Minibinder variants against an Alkalicoccobacillus N-acetyltransferase

Target, N-acetyltransferase: MIRPALRTDMDALVSIWLTASFKAHDFIAESYWREQQSAMRDVYLPQAHTLVLWNAGEICGFVSLMDHQIAALFVEQEQQGKGYGKQLLRWVQNEYSYLSLQVYTKNERAIQFYKQSGFHIVSEQTDAATGEREYVMEWKKAAE

Starting binder: MDPYEEHRRFLEEAARVLRKFGISERTIREILESERAFEILVQVKELLERRARRSARGRRALREFLPVYDRLIDFLARFN

Every structure and effect on binding described here was computed, not measured.

Variant 1. The binder changes p.Ile73Arg and p.Phe79Asp were predicted to be very harmful, leaving no reliable binding pose. Ile73 had rested on target Gln69, while Phe79, in the binder's tail, had nestled among target Trp17, Met40, Tyr44, Ser64, Met66, Ala71 and Ala72. A carboxylate probably suited that largely nonpolar pocket poorly, though Arg73 may have contributed.

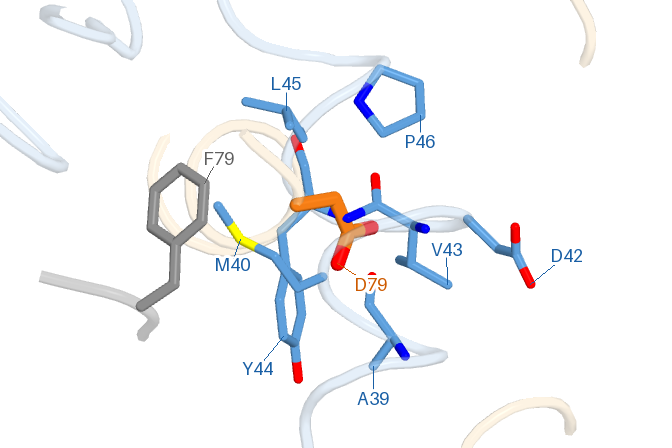
Binder p.Phe79Asp overlaid on the earlier pose near target Met40, Val43 and Tyr44, with the old side chain gray, the new one orange and target residues blue. Dashes in these pictures mark polar contacts in a single prediction; the description keeps to bonds found in a majority of the models.

Variant 2. With p.Glu35Lys and p.Phe38Ala, predicted affinity fell. Binder loop residue 35 lost its salt bridge to target Arg7, and residue 38, in helix 3, no longer reached target Met66 or Asp67. Both kept backbone hydrogen bonds to target Gln47. New hydrogen bonds elsewhere apparently did not offset the losses, which included binder Leu76 against target Tyr44.

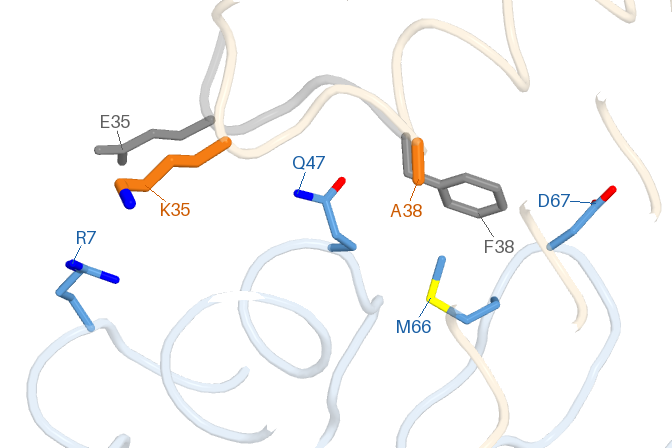
Binder p.Phe38Ala and p.Glu35Lys with target Arg7, Gln47, Met66 and Asp67.

Variant 3. The pair p.Arg36Glu and p.Asn80Arg was far inferior by the score and could not be placed with confidence. Binder Arg36 had only grazed target Gln47, but the terminal Asn80 had hydrogen-bonded to the backbone of target strand residues Ala71 and Gln102. A long arginine may have disrupted that anchoring, although the charge reversal at 36 could also have mattered.

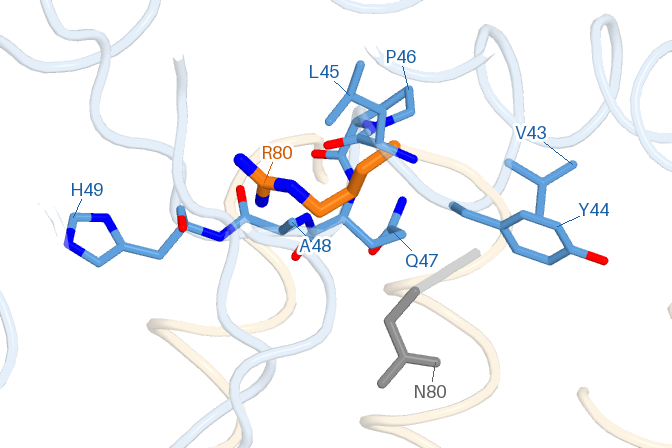
Binder p.Asn80Arg superimposed on the earlier pose, with target Tyr44, Pro46 and Gln47.

Variant 4. Combining p.Phe38Asn and p.Phe79Trp underperformed in silico. Binder Asn38 added a hydrogen bond to the backbone of target Gln47 but gave up Met66 and Asp67. Trp79 stayed in the pocket, reaching target Leu45 and Ala48 while no longer packing against Trp17. Binder Leu76 and Arg78 lost their packing on target Tyr44, suggesting that the larger ring shifted its neighbors.

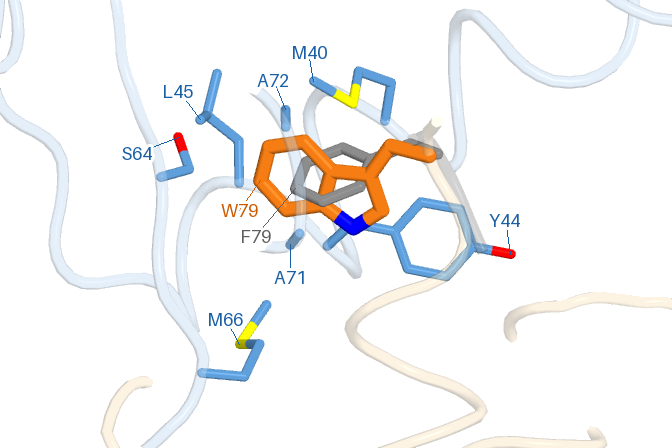
Binder p.Phe79Trp among target Met40, Tyr44, Leu45, Met66 and Ala71.

Variant 5. Together, p.Glu30Ala and p.Asp74Arg were predicted to be helpful, and this variant became the baseline. Binder position 30, in helix 2, had no lasting target contact before or after. In helix 4, Asp74 had brushed target Gln69 and Gln102, whereas Arg74 found no steady partner. The contacts did not explain the gain.

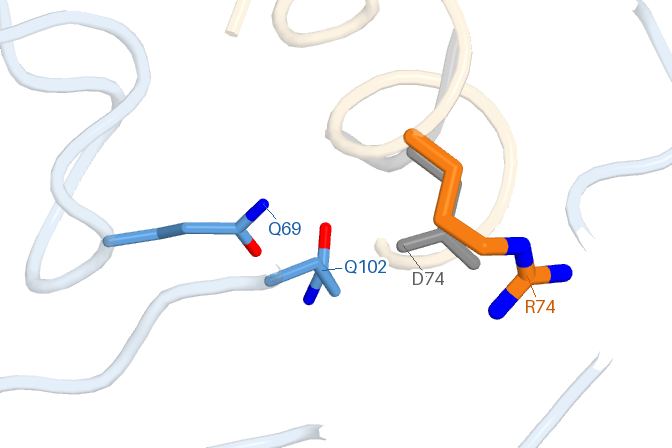
Binder p.Asp74Arg beside target Gln69 and Gln102.

Variant 6. Introducing p.Glu35Lys and p.Ala77Gly sharply lowered predicted affinity, and no dependable pose emerged. Binder Glu35 had paired with target Arg7, and Ala77 had sat against target Ala71. Since Lys35 had allowed a pose in variant 2, suspicion fell on glycine, which removed a methyl group and may have loosened the end of helix 4.

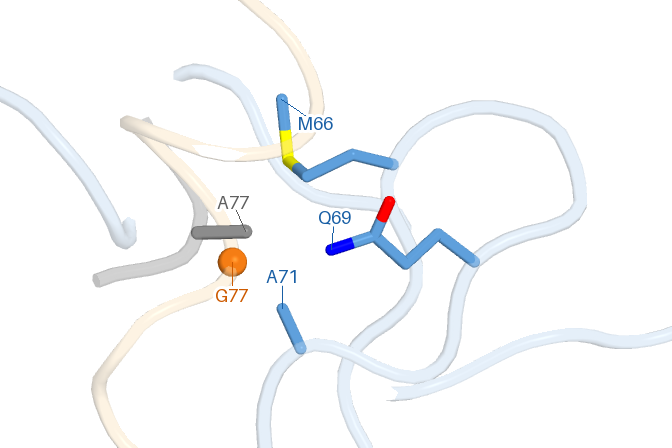
Binder p.Ala77Gly near target Met66, Gln69 and Ala71.

Variant 7. The changes p.Val42His and p.Phe75Tyr underperformed badly in silico, leaving the binder's position uncertain. Its Val42 had scarcely met target Asp67, while Phe75 had lain across target Val43 and Tyr44. Either a hydroxyl on that nonpolar contact or a bulkier, polar residue at 42 might have been responsible.

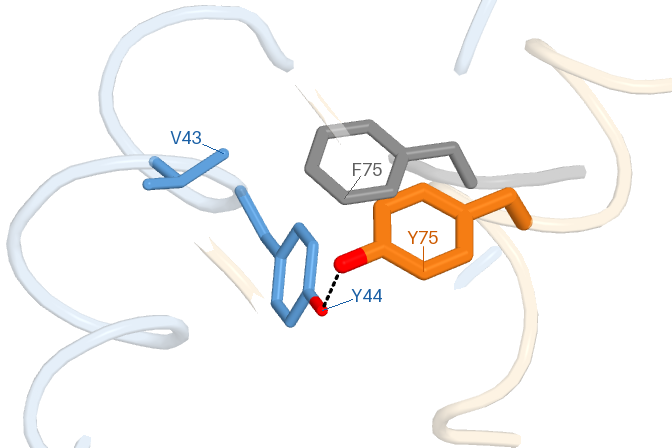
Binder p.Phe75Tyr with target Val43 and Tyr44.

Variant 8. Two tyrosines in binder helix 3, p.Phe38Tyr and p.Lys45Tyr, were predicted to be very harmful. No trustworthy complex resulted. Phe38 had pressed against target Gln47, Met66 and Asp67, and Lys45 had formed a salt bridge with Asp67. Tyrosine could not supply that positive charge, and the extra hydroxyl at 38 may have crowded the site.

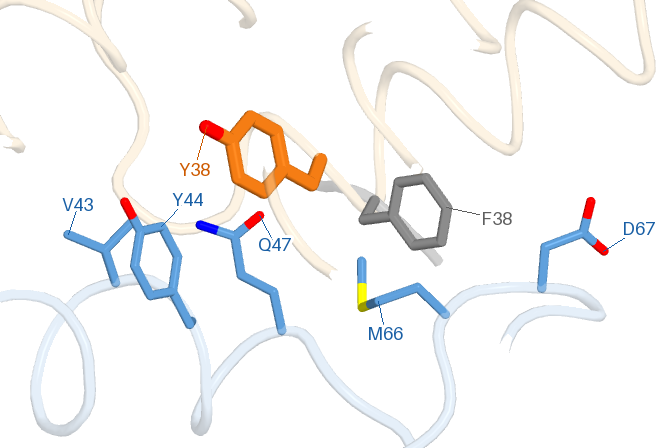
Binder p.Phe38Tyr near target Gln47, Met66 and Asp67.

Variant 9. With p.Phe79Val and p.Asn80Met in the binder's tail, predicted affinity fell steeply and the pose became unreliable. Valine was probably too small to span the pocket from target Trp17 to Met66 as phenylalanine had. Methionine lacked the amide with which Asn80 could bond to the backbone of target Gln102.

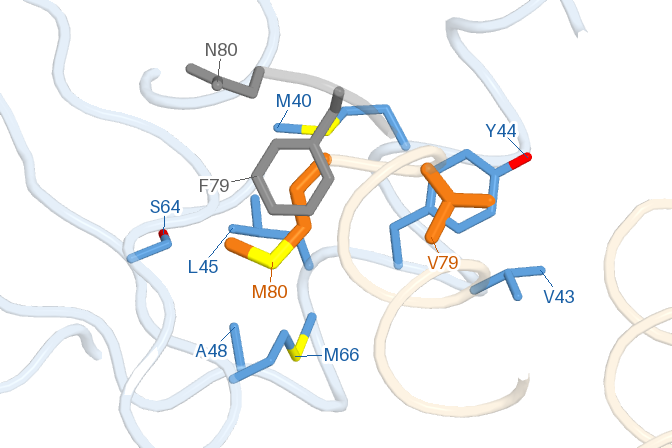
Binder p.Asn80Met and p.Phe79Val overlaid on the earlier pose, with target Met40, Tyr44, Ser64 and Met66.

Variant 10. A design carrying p.Glu49Arg and p.Leu76Phe was far inferior by the score, with no convincing placement. Binder Glu49 had made no persistent contact, whereas Leu76 had fitted between target Tyr44, Gln47 and Met66. A rigid ring was plausibly too large there, though it was not tested alone.

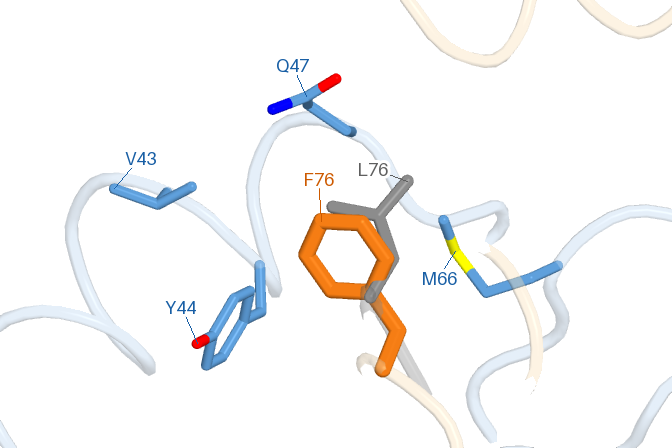
Binder p.Leu76Phe among target Tyr44, Gln47 and Met66.

Variant 11. The pair p.Val42Ile and p.Ile73Val outperformed the baseline in silico and replaced it. Binder Ile42, longer by one carbon, packed against target Asp67, which valine had only skimmed in the baseline. The shorter Val73 kept the contact with target Gln69. A closer fit along this edge may have accounted for the gain, but neither change was isolated.

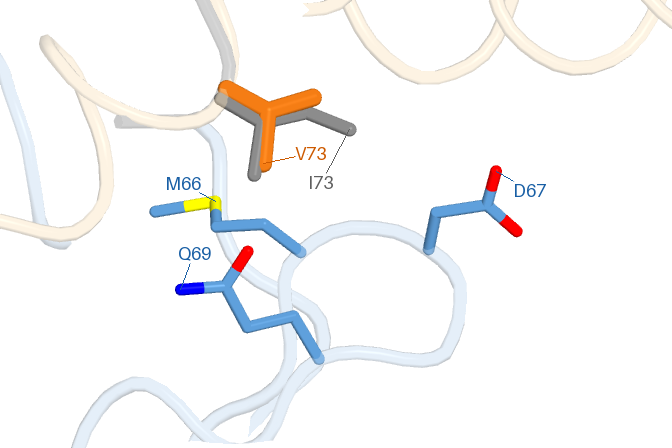
Binder p.Ile73Val beside target Met66, Asp67 and Gln69.

Variant 12. Predicted affinity dropped heavily with p.Lys45Val and p.Arg74His. Binder Val45 lost the salt bridge to target Asp67 and found nothing in its place. His74, like Arg74, made only glancing contacts around target Gln125 and Glu134, and binder Leu76 slipped off target Tyr44. Together with variant 8, this suggested that the charge at 45 mattered.

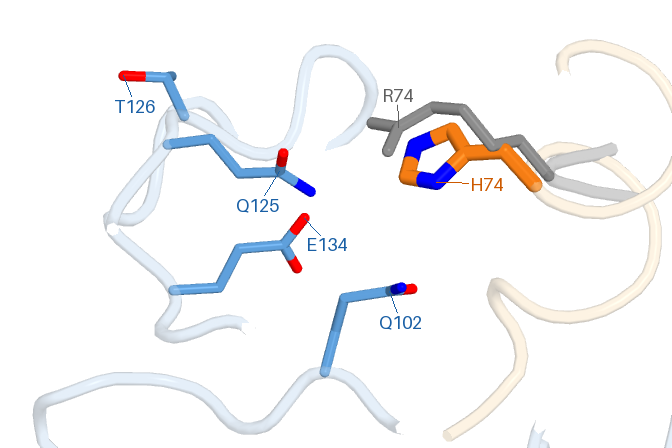
Binder p.Arg74His near target Gln102, Gln125 and Glu134.

Variant 13. The changes p.Ala77Glu and p.Phe79Tyr were predicted to be severely harmful and yielded no credible pose. Binder Ala77 had tucked against target Gln69 and Ala71, perhaps leaving little room for a long, charged side chain. Tyr79 kept an aromatic ring, but its hydroxyl may have lacked a partner in the pocket.

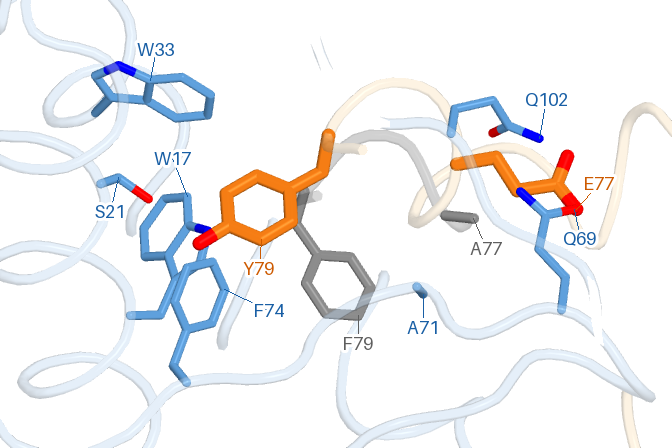
Binder p.Phe79Tyr and p.Ala77Glu superimposed on the earlier pose, with target Trp17, Gln69, Ala71 and Phe74.

Variant 14. Pairing p.Phe75Met with p.Arg78Asn gave a design far inferior by the score. Binder Met75 still met target Tyr44 but lost Val43. Arg78 had both packed against and hydrogen-bonded to Tyr44, whereas the shorter Asn78 only brushed target Tyr32, Asp127 and Ala129. Thinner coverage of this target helix was a likely cause.

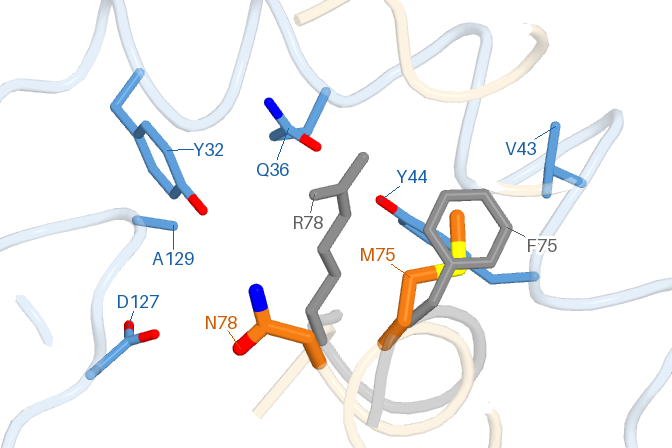
Binder p.Phe75Met and p.Arg78Asn with target Tyr32, Val43, Tyr44 and Asp127.

Variant 15. With p.His7Phe and p.Glu35Pro, predicted affinity rose, and both were carried into the baseline. Binder Phe7, in helix 1, met target Val43 and Gln47 as histidine had, but with a less polar ring that may have suited the valine better. Pro35 kept the backbone hydrogen bond to Gln47 and possibly stiffened the loop. The salt bridge to target Arg7 was lost, so it appeared dispensable.

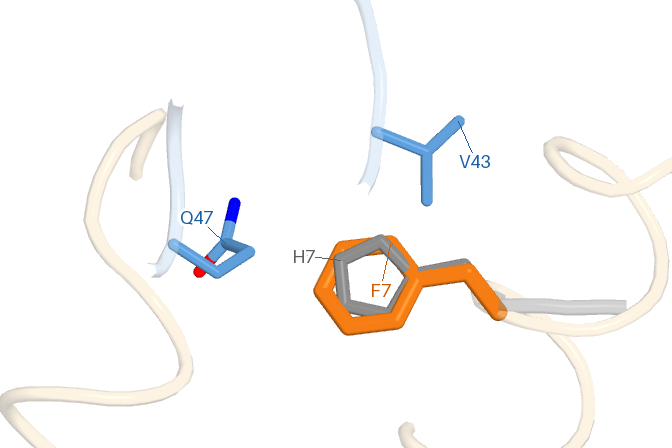
Binder p.His7Phe against target Val43 and Gln47.

Variant 16. The combination of p.Phe38Asp and p.Phe75Lys greatly underperformed in silico, with no well-defined pose. Binder Phe38 had covered target Gln47 and Met66, and Phe75 had covered target Val43 and Tyr44. Charged groups probably made poor substitutes on these surfaces, and Asp38 may also have been repelled by target Asp67.

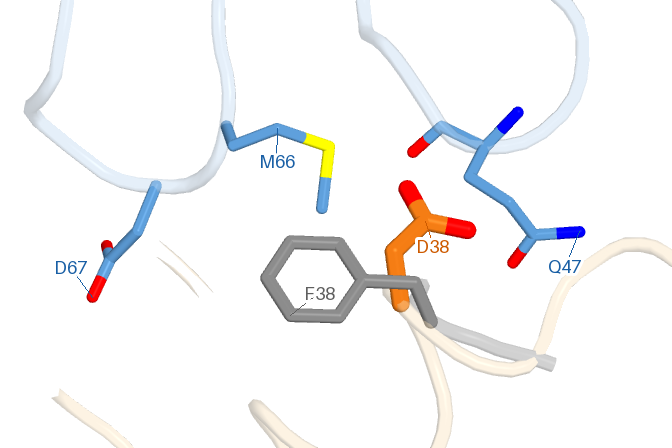
Binder p.Phe38Asp near target Gln47, Met66 and Asp67.

The best design was variant 15, far superior to the start by the score and with a confidently modelled interface. It carried p.His7Phe, p.Glu30Ala, p.Glu35Pro, p.Val42Ile, p.Ile73Val and p.Asp74Arg.

Final binder: MDPYEEFRRFLEEAARVLRKFGISERTIRAILESPRAFEILIQVKELLERRARRSARGRRALREFLPVYDRLVRFLARFN

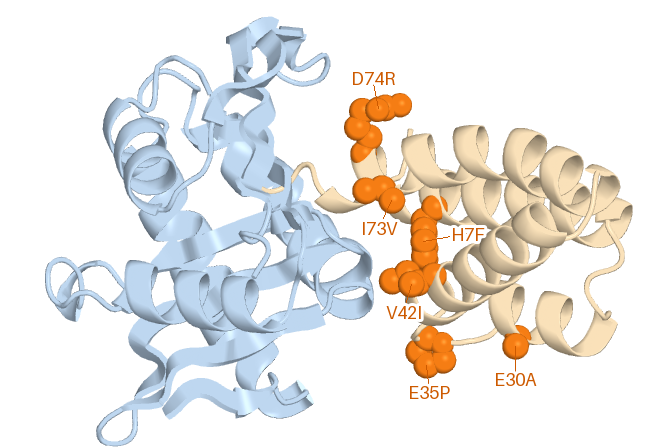
The final complex, with the target pale blue, the binder pale orange and side chains that differ from the start as orange spheres.

For this target, the predictions favored an unchanged core, although paired changes left each position's role an inference. Binder Phe79 filled the pocket lined by target Trp17, Met40, Tyr44 and Met66, while Asn80 held the target backbone at Ala71 and Gln102. Binder Phe38, Phe75 and Leu76 supplied nonpolar cover for target Val43, Tyr44, Gln47 and Met66, with a small Ala77 against target Ala71.

The favored polar contacts joined binder Lys45 and Tyr69 to target Asp67, binder Arg78 to target Tyr44, and the binder backbone around 35 to 38 to target Gln47. Gains came with changes outside the core, including an aromatic residue at binder position 7, proline at 35 and branched aliphatic residues at 42 and 73. The predictions argued against charges or hydroxyls on the core phenylalanine positions, larger or smaller residues at 77 and 79, a ring at 76, long side chains at 80, and removing the positive charge at 45.